Side-chain replacements in a minibinder for a fibrillarin-like methyltransferase

The target is the fibrillarin-like rRNA/tRNA 2'-O-methyltransferase from Cuniculiplasma.

Target sequence: MFPKKFLNQNIRIIKGKIYTASNYRDSVYGERQLKMNGENYRLWDPKRSKLSAAIYNGFSGMPILEDSEILYLGASFGTTVSHISDLSPDGHIFAVEFSPEPFSGLLRLAEKRNNIYPVLSNARNPDRYSFFMERDPEIIYQDISQRDQISILFNNLDCFNHWQHAIFILKATSIDSSMKPSEILNEVTGLLKKRAGIHIISITDISNYHKGHFLLFLENTN

Starting binder: EVEDLPADLLFEIVDEEDEELDEEFEEILKEMEDFIDYHDFTEEELEEIEEKFEAYIENAAEDFDDGDDETTKLRALSFFIYILKYFHRRVNRR

Predicted structure:
């Protein structure tokens, strides 16, 4: 059930589907587009974007504003990054990706979209890209499917210690495929609760779109 | 305006994968230097750019195999994009 109105006014619901209002007309990943009243709307596909999937499954606390400073870890080809770019047209998105092939796609996206800063780097080592940012990001978004995704998150939260919110996409099966995803989620939430300065605002199960995935929405209490 | 030059350079380099990467890397560096020389960066800004270049391009060997010409080219392109967008932010601030 979607809220009647999102805080971010570039999120639109049209005939039960989520769109982002975009200043750009080119498709990013072959998504459907609608033109209405001189504005362009890009379908925000929950099968291609875990953030979209979370909204379909009840995530309502979207922290992204029109001028947000965002660190995005695990950008891949930039599918979700392109929708976040629509949500924060006056903001800045520092999009970190380690793999050369998807990074080439991210570069092409960043060429067209002025608010995306592509960074070819290993998210394990935030010291390698912290100098790009003149101030700490307000929002840290992580979608990395590595076994050590928790330590990657902690390294970045520690390096950019004035973050306000974090959106953590947990791929439970990448941590331990022998455990149930719910058991891994319990262990991860336990680790998060032991860290000073981290509050879990909500947890959204997105497994119906992305097997074994959860979105954890975090707040900095320091 | 300023973003048009990086778009043309980025498109040409990415689509010309037959070319030797060392030559492409040097071409990217030359275009960056020409951009910096043409625009009025302060001494402090030039020092900052040089430090960021060293941290990102020259000292990243521990994270990537130095024999990988593709990653070297991609990092140079992403840094050029950063410089162009940095200039745009600076001009708007002044």
């Amino acid at each position: 059930m979607f809220p009647k109105k999102f805080l971010n006014q570039n999120i639109r619901i049209i005939k039960g589907k989520i769109y982002t209002a975009s200043n750009y007309r080119d498709s990013v990943y072959g998504e459907r587009q609608l033109k209405m009243n001189g504005e362009n709307y890009r379908l925000w596909d929950p099968k291609r974007s875990k953030l979209s999937a979370a909204i379909y499954n009840g995530f309502s606390g979207m922290p992204i504003l029109e001028d947000s400073e965002i660190l995005y870890l695990g950008a891949s080809f930039g599918t979700t990054v392109s929708h976040i770019s629509d949500l924060s047209p006056d903001g800045h998105i520092f999009a970190v990706e380690f793999s050369p092939e998807p990074f080439s796609g991210l570069l092409r996206l960043a060429e067209k979209r002025n608010n995306i800063y592509p960074v070819l780097s290993n998210a394990r080592n935030p010291d390698r890209y912290s100098f790009f940012m003149e101030r700490d990001p307000e929002i840290i978004y992580q979608d990395i499917s590595q076994r050590d995704q928790i330590s990657i998150l902690f390294n970045n939260l520690d390096c950019f210690n004035h973050w306000q919110h974090a959106i953590f996409i947990l791929k439970a099966t990448s941590i331990d495929s022998s455990m149930k995803p719910s058991e891994i989620l319990n262990e991860v939430t336990g680790l998060l609760k032991k860290r000073a300065g981290i509050h879990i605002i909500s947890i959204t199960d997105i497994s119906n779109y992305h097997k074994g995935h959860f979105l954890l929405f975090l707040e900095n209490t320091n | 305006e300023v973003e048009d030059l990086p778009a043309d350079l980025l498109f040409e380099i990415v689509d010309e994968e037959d070319e030797e990467l060392d030559e492409e890397f040097e071409e990217i560096l030359k275009e960056m230097e020409d951009f910096i020389d043409y625009h009025d960066f302060t001494e402090e800004e030039l020092e900052e750019i040089e430090e960021k270049f060293e941290a990102y391009i020259e000292n990243a060997a521990e994270d990537f195999d130095d024999g990988d010409d593709e990653t070297t080219k991609l990092r140079a392109l992403s840094f050029f994009i950063y410089i162009l967008k940095y200039f745009h932010r600076r001009v708007n601030r002044r």

All structures and binding outcomes here are computed predictions, not experimental measurements.

1. Q: Binder Phe64, in a loop, touches target Phe98 and Leu120, while binder Lys85, in helix 4, hydrogen-bonds to the target backbone at Ala110, Arg113 and Ile116. What do F64Y and K85N do?

A: Predicted binding is stronger, and this mutant becomes the current lead. Tyr64 keeps the ring's contacts and adds a hydrogen bond to the Phe98 backbone. Asn85 gives up lysine's bonds but stays against target Asn114 and Tyr117. The new hydroxyl may help, though the replacements are not tested separately.

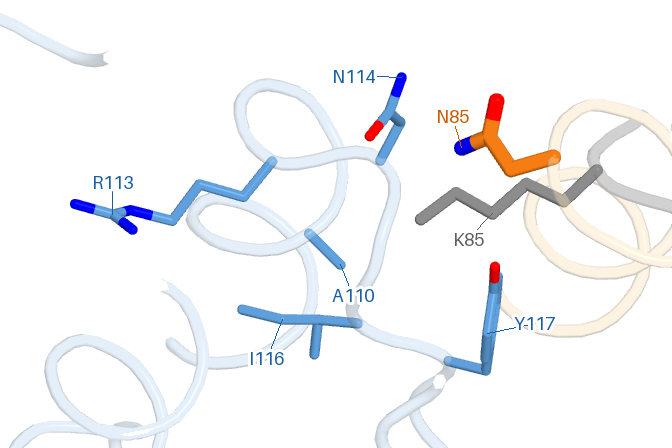
K85N near target Ala110, Arg113, Asn114, Ile116 and Tyr117, with the old side chain gray, the new one orange and target residues blue. Here and below, any dashes link polar atoms that lie close in one sampled model; some don't hold up in repeat predictions, and the text doesn't count them.

2. Q: Binder Asn85 rests against target Asn114 and Tyr117, which binder Arg89 only grazes. How do N85I and R89L fare?

A: Predicted affinity is far lower, and no reliable binding position emerges. Two greasy side chains may be a poor match for this partly polar patch.

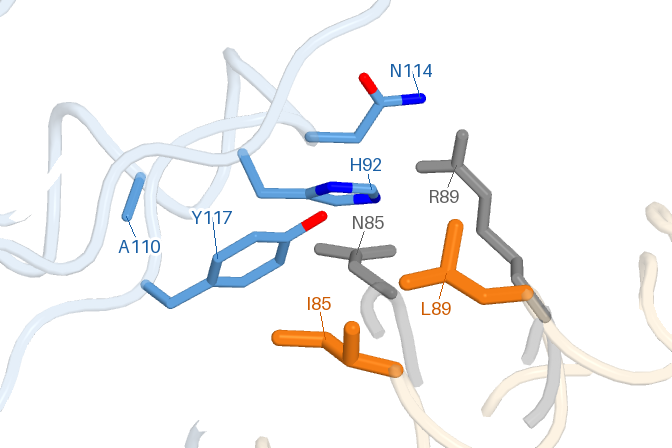
N85I and R89L near target His92, Asn114 and Tyr117, with the mutant laid over the earlier pose.

3. Q: On the binder, Ala55 touches target Phe131, Ile81 touches Ala110 and Pro118, and Tyr86 lies against His92, Phe94 and Tyr117 while bonding to the Glu134 backbone. What about A55Q, I81L and Y86R?

A: The mutant scores below the current lead. Gln55 and Leu81 keep the old contacts, and Leu81 also reaches target Glu111. Arg86 forms a salt bridge with Glu134 but leaves the aromatic cluster, possibly a poor trade.

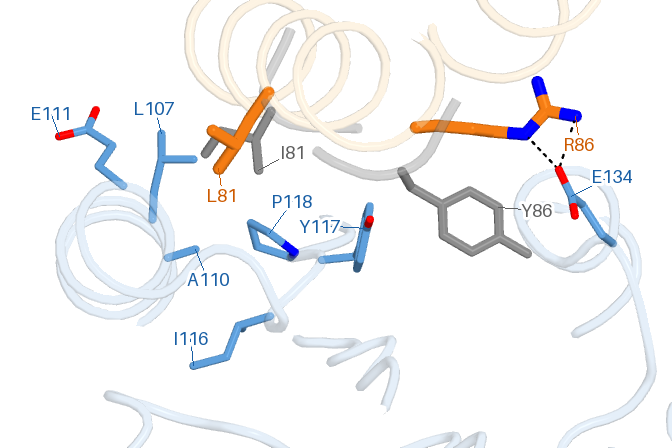
Y86R and I81L with target Ala110, Glu111, Tyr117, Pro118 and Glu134.

4. Q: Binder Glu62 and Asp63, in helix 3, both form salt bridges with target Arg128. What happens with the neutral amides of E62N and D63Q?

A: The modelled interaction gets much weaker, and the binder's placement becomes uncertain. Removing both negative charges probably leaves Arg128 poorly matched.

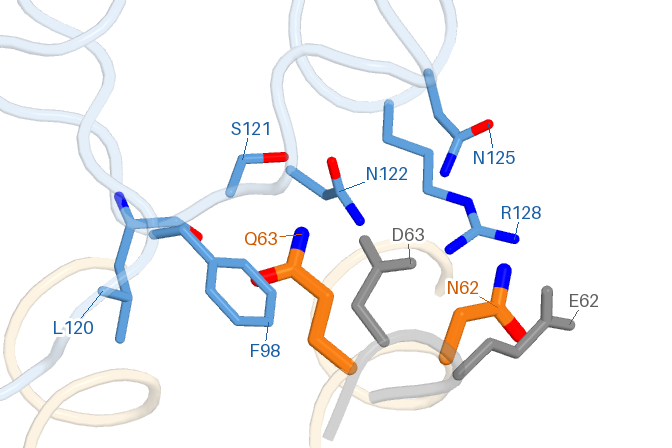
D63Q and E62N near target Phe98, Asn122 and Arg128, with the mutant superimposed on the earlier pose.

5. Q: Binder Arg75, in helix 4, touches target Leu120 and bonds to its backbone, while binder Arg89 skims Asn114 and Tyr117. What comes of R75L and R89E?

A: The pair is expected to enhance affinity and is carried forward. Leu75 keeps a purely hydrophobic contact with Leu120, and Glu89 hydrogen-bonds to target His92. Either could outweigh the losses, which include binder Glu62's salt bridge.

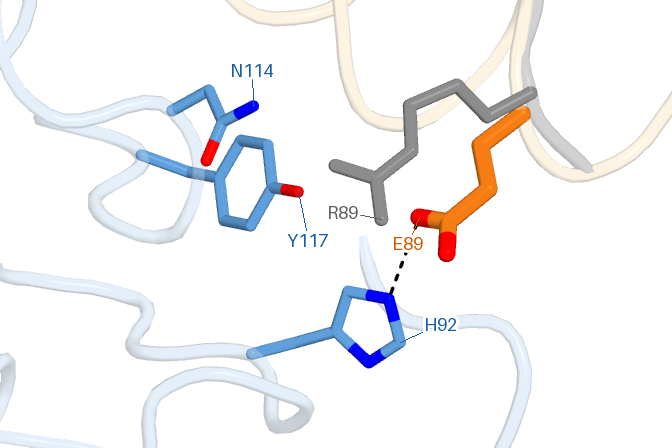
R89E with target His92, Asn114 and Tyr117.

6. Q: Binder Tyr64 now covers target Phe98, Pro100 and Leu120, and binder Asn85 meets Asn114 and Tyr117. How does a mutant with Y64D and N85S compare?

A: Predicted binding is much weaker. Asp64 makes no lasting contact, and Ser85 retains only Tyr117. A short, charged side chain probably cannot stand in for a ring on this nonpolar patch.

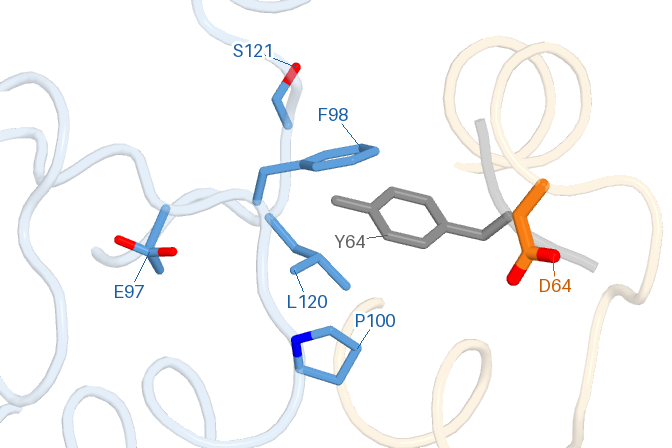
Y64D beside target Phe98, Pro100 and Leu120.

7. Q: Binder Ala7 sits in a loop without steady target contact, and binder Leu77, in helix 4, touches target Leu107. What follows from A7M and L77V?

A: Predicted affinity falls sharply, and the pose shifts. Val77 still meets Leu107 and Met7 stays unengaged, but binder Lys52 and Ala55 lose interactions with target Phe131. Valine's shorter reach and poorer helix preference may contribute.

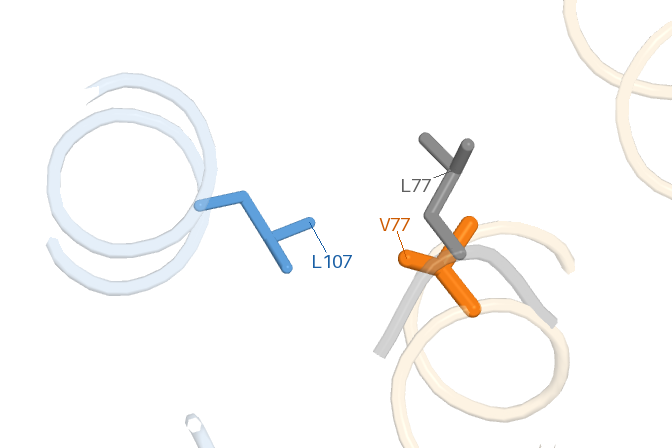
L77V against target Leu107.

8. Q: Binder Asp63 contacts target Phe98 and Arg128, while binder Phe79, in helix 4, leans on Phe132. What is the effect of D63G and F79V?

A: This mutant scores far below the current lead, with no dependable docking arrangement. Glycine removes a charge and may loosen helix 3, while valine offers much less surface than a ring.

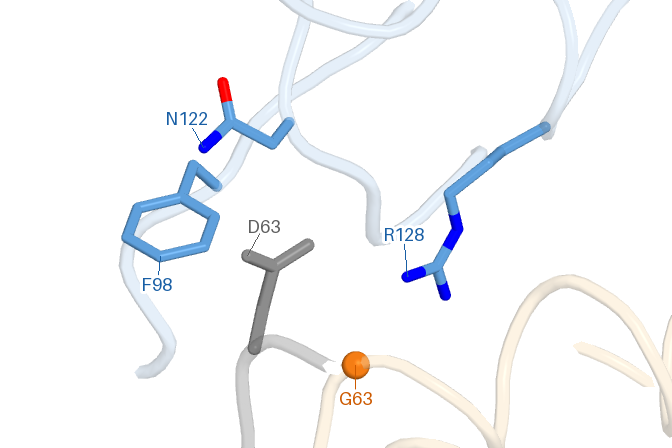
D63G near target Phe98, Asn122 and Arg128.

9. Q: Binder Lys52 touches target Phe131 and bonds to its backbone, binder Glu62 lies against Arg128, and binder Tyr86 spans His92, Phe94, Tyr117 and Glu134. What do K52R, E62R and Y86I bring?

A: The modelled interaction gets weaker. Arg52 preserves lysine's contacts, but Arg62 puts positive charge beside Arg128, and Ile86 reaches only Tyr117. Repulsion and lost aromatic contact are both plausible causes.

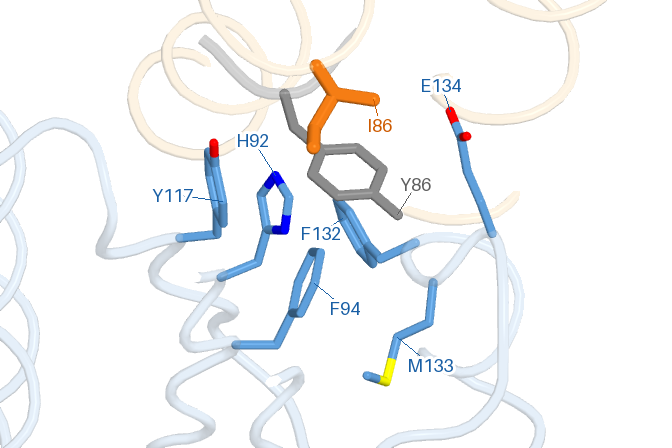
Y86I with target His92, Phe94, Tyr117 and Glu134.

10. Q: Binder Ala55, in helix 3, touches target Phe131, whereas binder His88 and Asn92 have no steady target partners. How do A55R, H88I and N92K perform?

A: Predicted affinity is higher, making this the current lead. Arg55 stays on Phe131 and bonds to the target's Asp127 backbone, while Ile88 and Lys92 remain unengaged. Salt bridges also appear from binder Glu62 to target Arg128 and binder Arg90 to target Glu134. No single replacement can be credited.

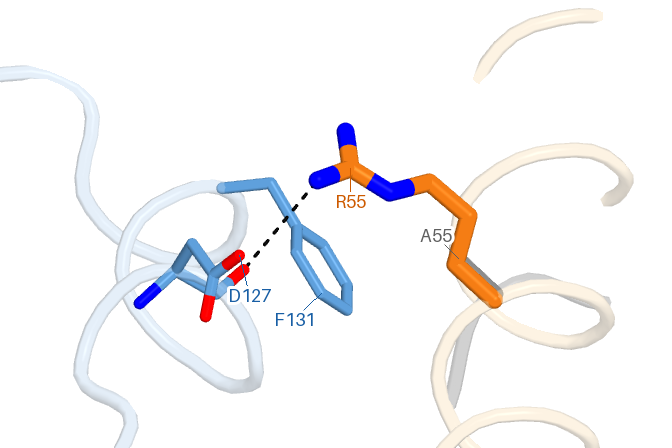
A55R with target Asp127 and Phe131.

11. Q: Binder Asp4 and Ile49 make no regular target contact, while binder Asp63 touches target Phe98 and pairs with Arg128. What results from D4E, I49L and D63L?

A: The combination is expected to reduce affinity greatly. Leu63 only brushes target Leu120, and binder Lys52 loses its bond to the Phe131 backbone. Glu4 and Leu49 stay off the target, but could affect how the binder sits.

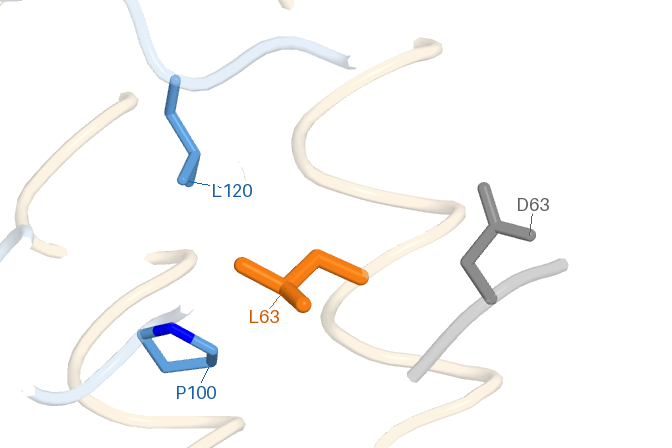
D63L near target Pro100 and Leu120, with the old binder laid onto the new pose.

12. Q: What if D63L, at the binder's contact with target Phe98 and Arg128, accompanies Y86I, at its contact with His92, Phe94, Tyr117 and Glu134?

A: Predicted binding is far weaker, and the model cannot place the binder with confidence. Disturbing two separate patches at once may be too much.

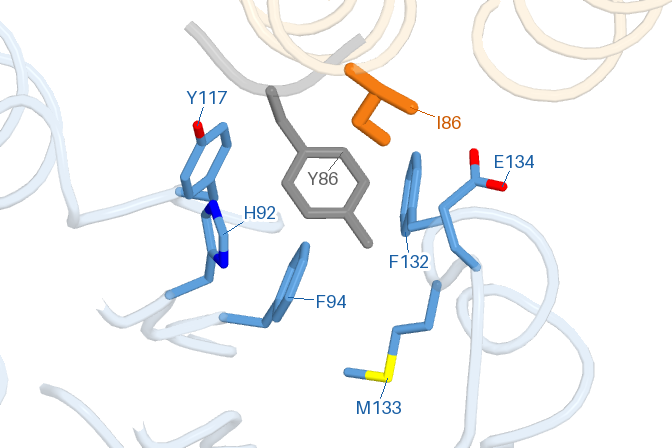
Y86I near target His92, Phe94, Tyr117 and Glu134.

13. Q: Binder Met32, in helix 2, has no steady target contact. How does M32V do alongside D63L, which replaces the aspartate facing target Phe98 and Arg128?

A: It scores well below the current lead, a large drop. Leu63 touches target Asn122 instead, and Val32 stays unengaged. Binder Tyr86 and Arg93 lose polar bonds to target Glu134, a distant effect the local contacts do not explain.

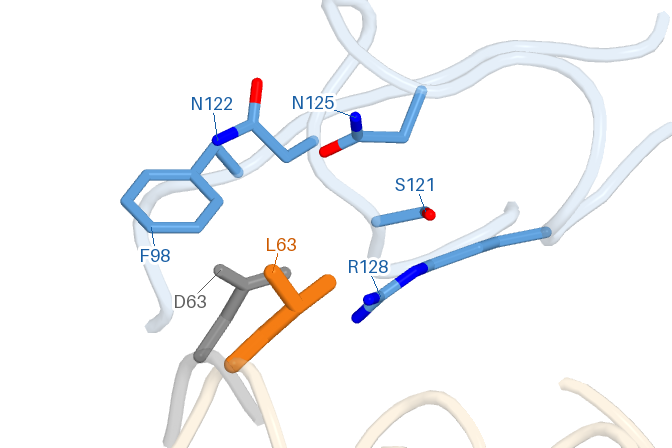
D63L with target Phe98, Asn122 and Arg128.

14. Q: Binder Leu10, in helix 1, also lacks a steady target partner. What happens when L10A joins D63L at the Phe98 and Arg128 patch of the target?

A: Predicted affinity is about unchanged, and the current lead stays. Ala10 remains unengaged, while Leu63 nestles against target Phe98, Ser121 and Asn122. That fit may offset the missing salt bridge, so Asp63 is not indispensable. Why leucine settles this way only here is unclear.

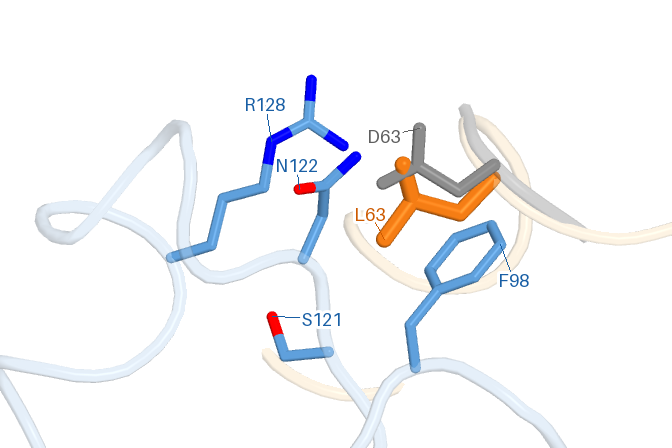
D63L with target Phe98, Ser121, Asn122 and Arg128.

15. Q: Binder Asn59, in helix 3, touches target Arg128 and bonds to its backbone. Binder Ser78, in helix 4, sits against Phe103 and Pro118. What do N59W and S78L do?

A: The modelled interaction gets far weaker, with no trustworthy pose. Both side chains grow considerably, so crowding is a likely cause.

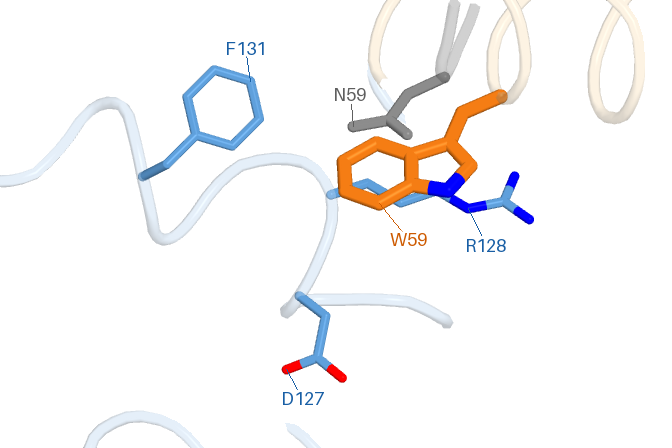
N59W near target Asp127, Arg128 and Phe131.

16. Q: Binder Arg55 touches target Phe131 and bonds to the Asp127 backbone, while binder Glu62 pairs with Arg128. Where do R55M and E62D land?

A: The mutant scores about level with the current lead and is not adopted. Met55 keeps the Phe131 contact, and Asp62 keeps the salt bridge. This suggests that Arg55's hydrogen bond is optional and that either acid serves at 62.

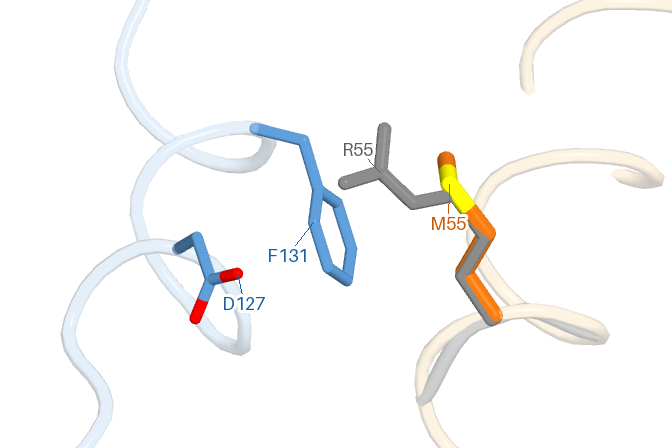
R55M with target Asp127 and Phe131.

17. Q: Binder Tyr82, in helix 4, touches target Phe94 and Phe132 and bonds to the latter's backbone. Binder Asn85 meets Asn114 and Tyr117. What about Y82M and N85Q?

A: Predicted affinity is much lower. Gln85 recovers the backbone bonds of the original lysine, but Met82 loses Phe94 and the hydrogen bond, despite reaching target Tyr117 and Val119. Binder Tyr86 also slips off target His92 and Phe94, hinting that the two tyrosines support each other.

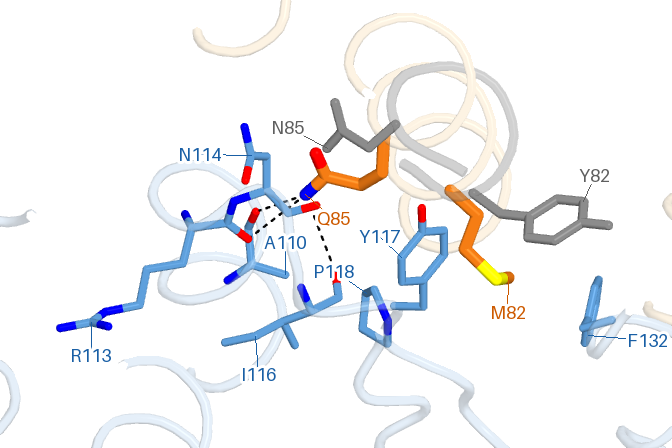
N85Q and Y82M with target Ala110, Arg113, Ile116, Tyr117 and Phe132.

18. Q: Binder Tyr56, in helix 3, touches target Val119 and Phe132 and bonds to the Leu120 backbone. Binder Leu77 touches Leu107. How do Y56F and L77F compare?

A: Predicted binding weakens greatly. Phe56 keeps the ring contacts but cannot make the hydrogen bond, and Phe77 extends to target Glu111. The missing hydroxyl, the added bulk or both may be responsible.

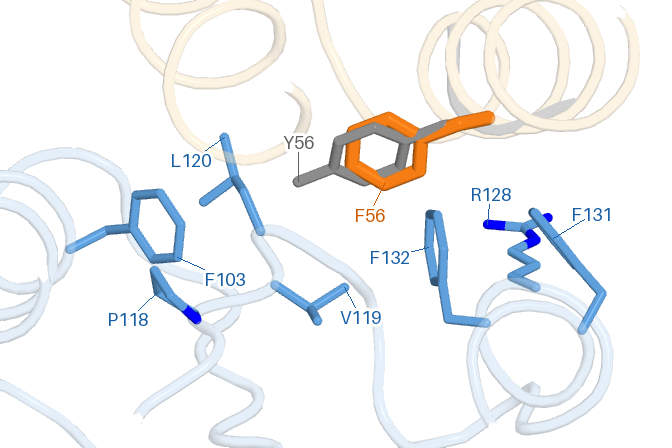
Y56F with target Val119, Leu120 and Phe132.

The best design is mutant 10, carrying A55R, F64Y, R75L, K85N, H88I, R89E and N92K. Its predicted binding is far stronger than the starting design's, and its interface is modelled with confidence.

Final binder: EVEDLPADLLFEIVDEEDEELDEEFEEILKEMEDFIDYHDFTEEELEEIEEKFERYIENAAEDYDDGDDETTKLLALSFFIYILNYFIERVKRR

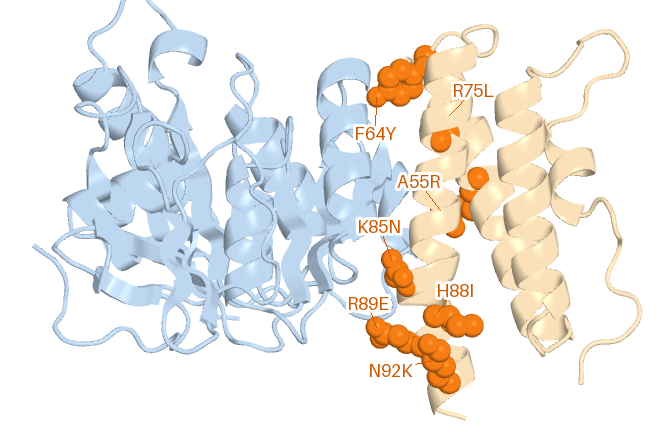
The final complex, with the target pale blue, the binder pale orange and side chains that differ from the start as orange spheres.

So what does this target want? Every mutant combines replacements, so these preferences are inferences. The predictions favor binder tyrosines at 56, 64, 82 and 86, each laying a ring on the target and bonding to its backbone, at Leu120, Phe98, Phe132 and Glu134 respectively. They favor a hydrophobic helix 4 face of Leu74, Leu75, Leu77, Phe79 and Ile81, with a small serine at 78, across target Phe103, Leu107, Pro118, Leu120 and Phe132.

At the edges, the predictions favor binder Lys52 and a long side chain at 55 over target Phe131. Beside target Arg128, they favor Asn59, an acid at 62 and usually aspartate at 63. Binder Asn85 suits target Asn114 and Tyr117, binder Glu89 suits His92, and binder Arg90 and Arg93 complement Glu134.

The changes to avoid, on these predictions, are replacing the tyrosines, enlarging 59 and 78 together, resizing Leu77, making 85 and 89 both greasy, and neutralizing both acids or adding positive charge beside target Arg128.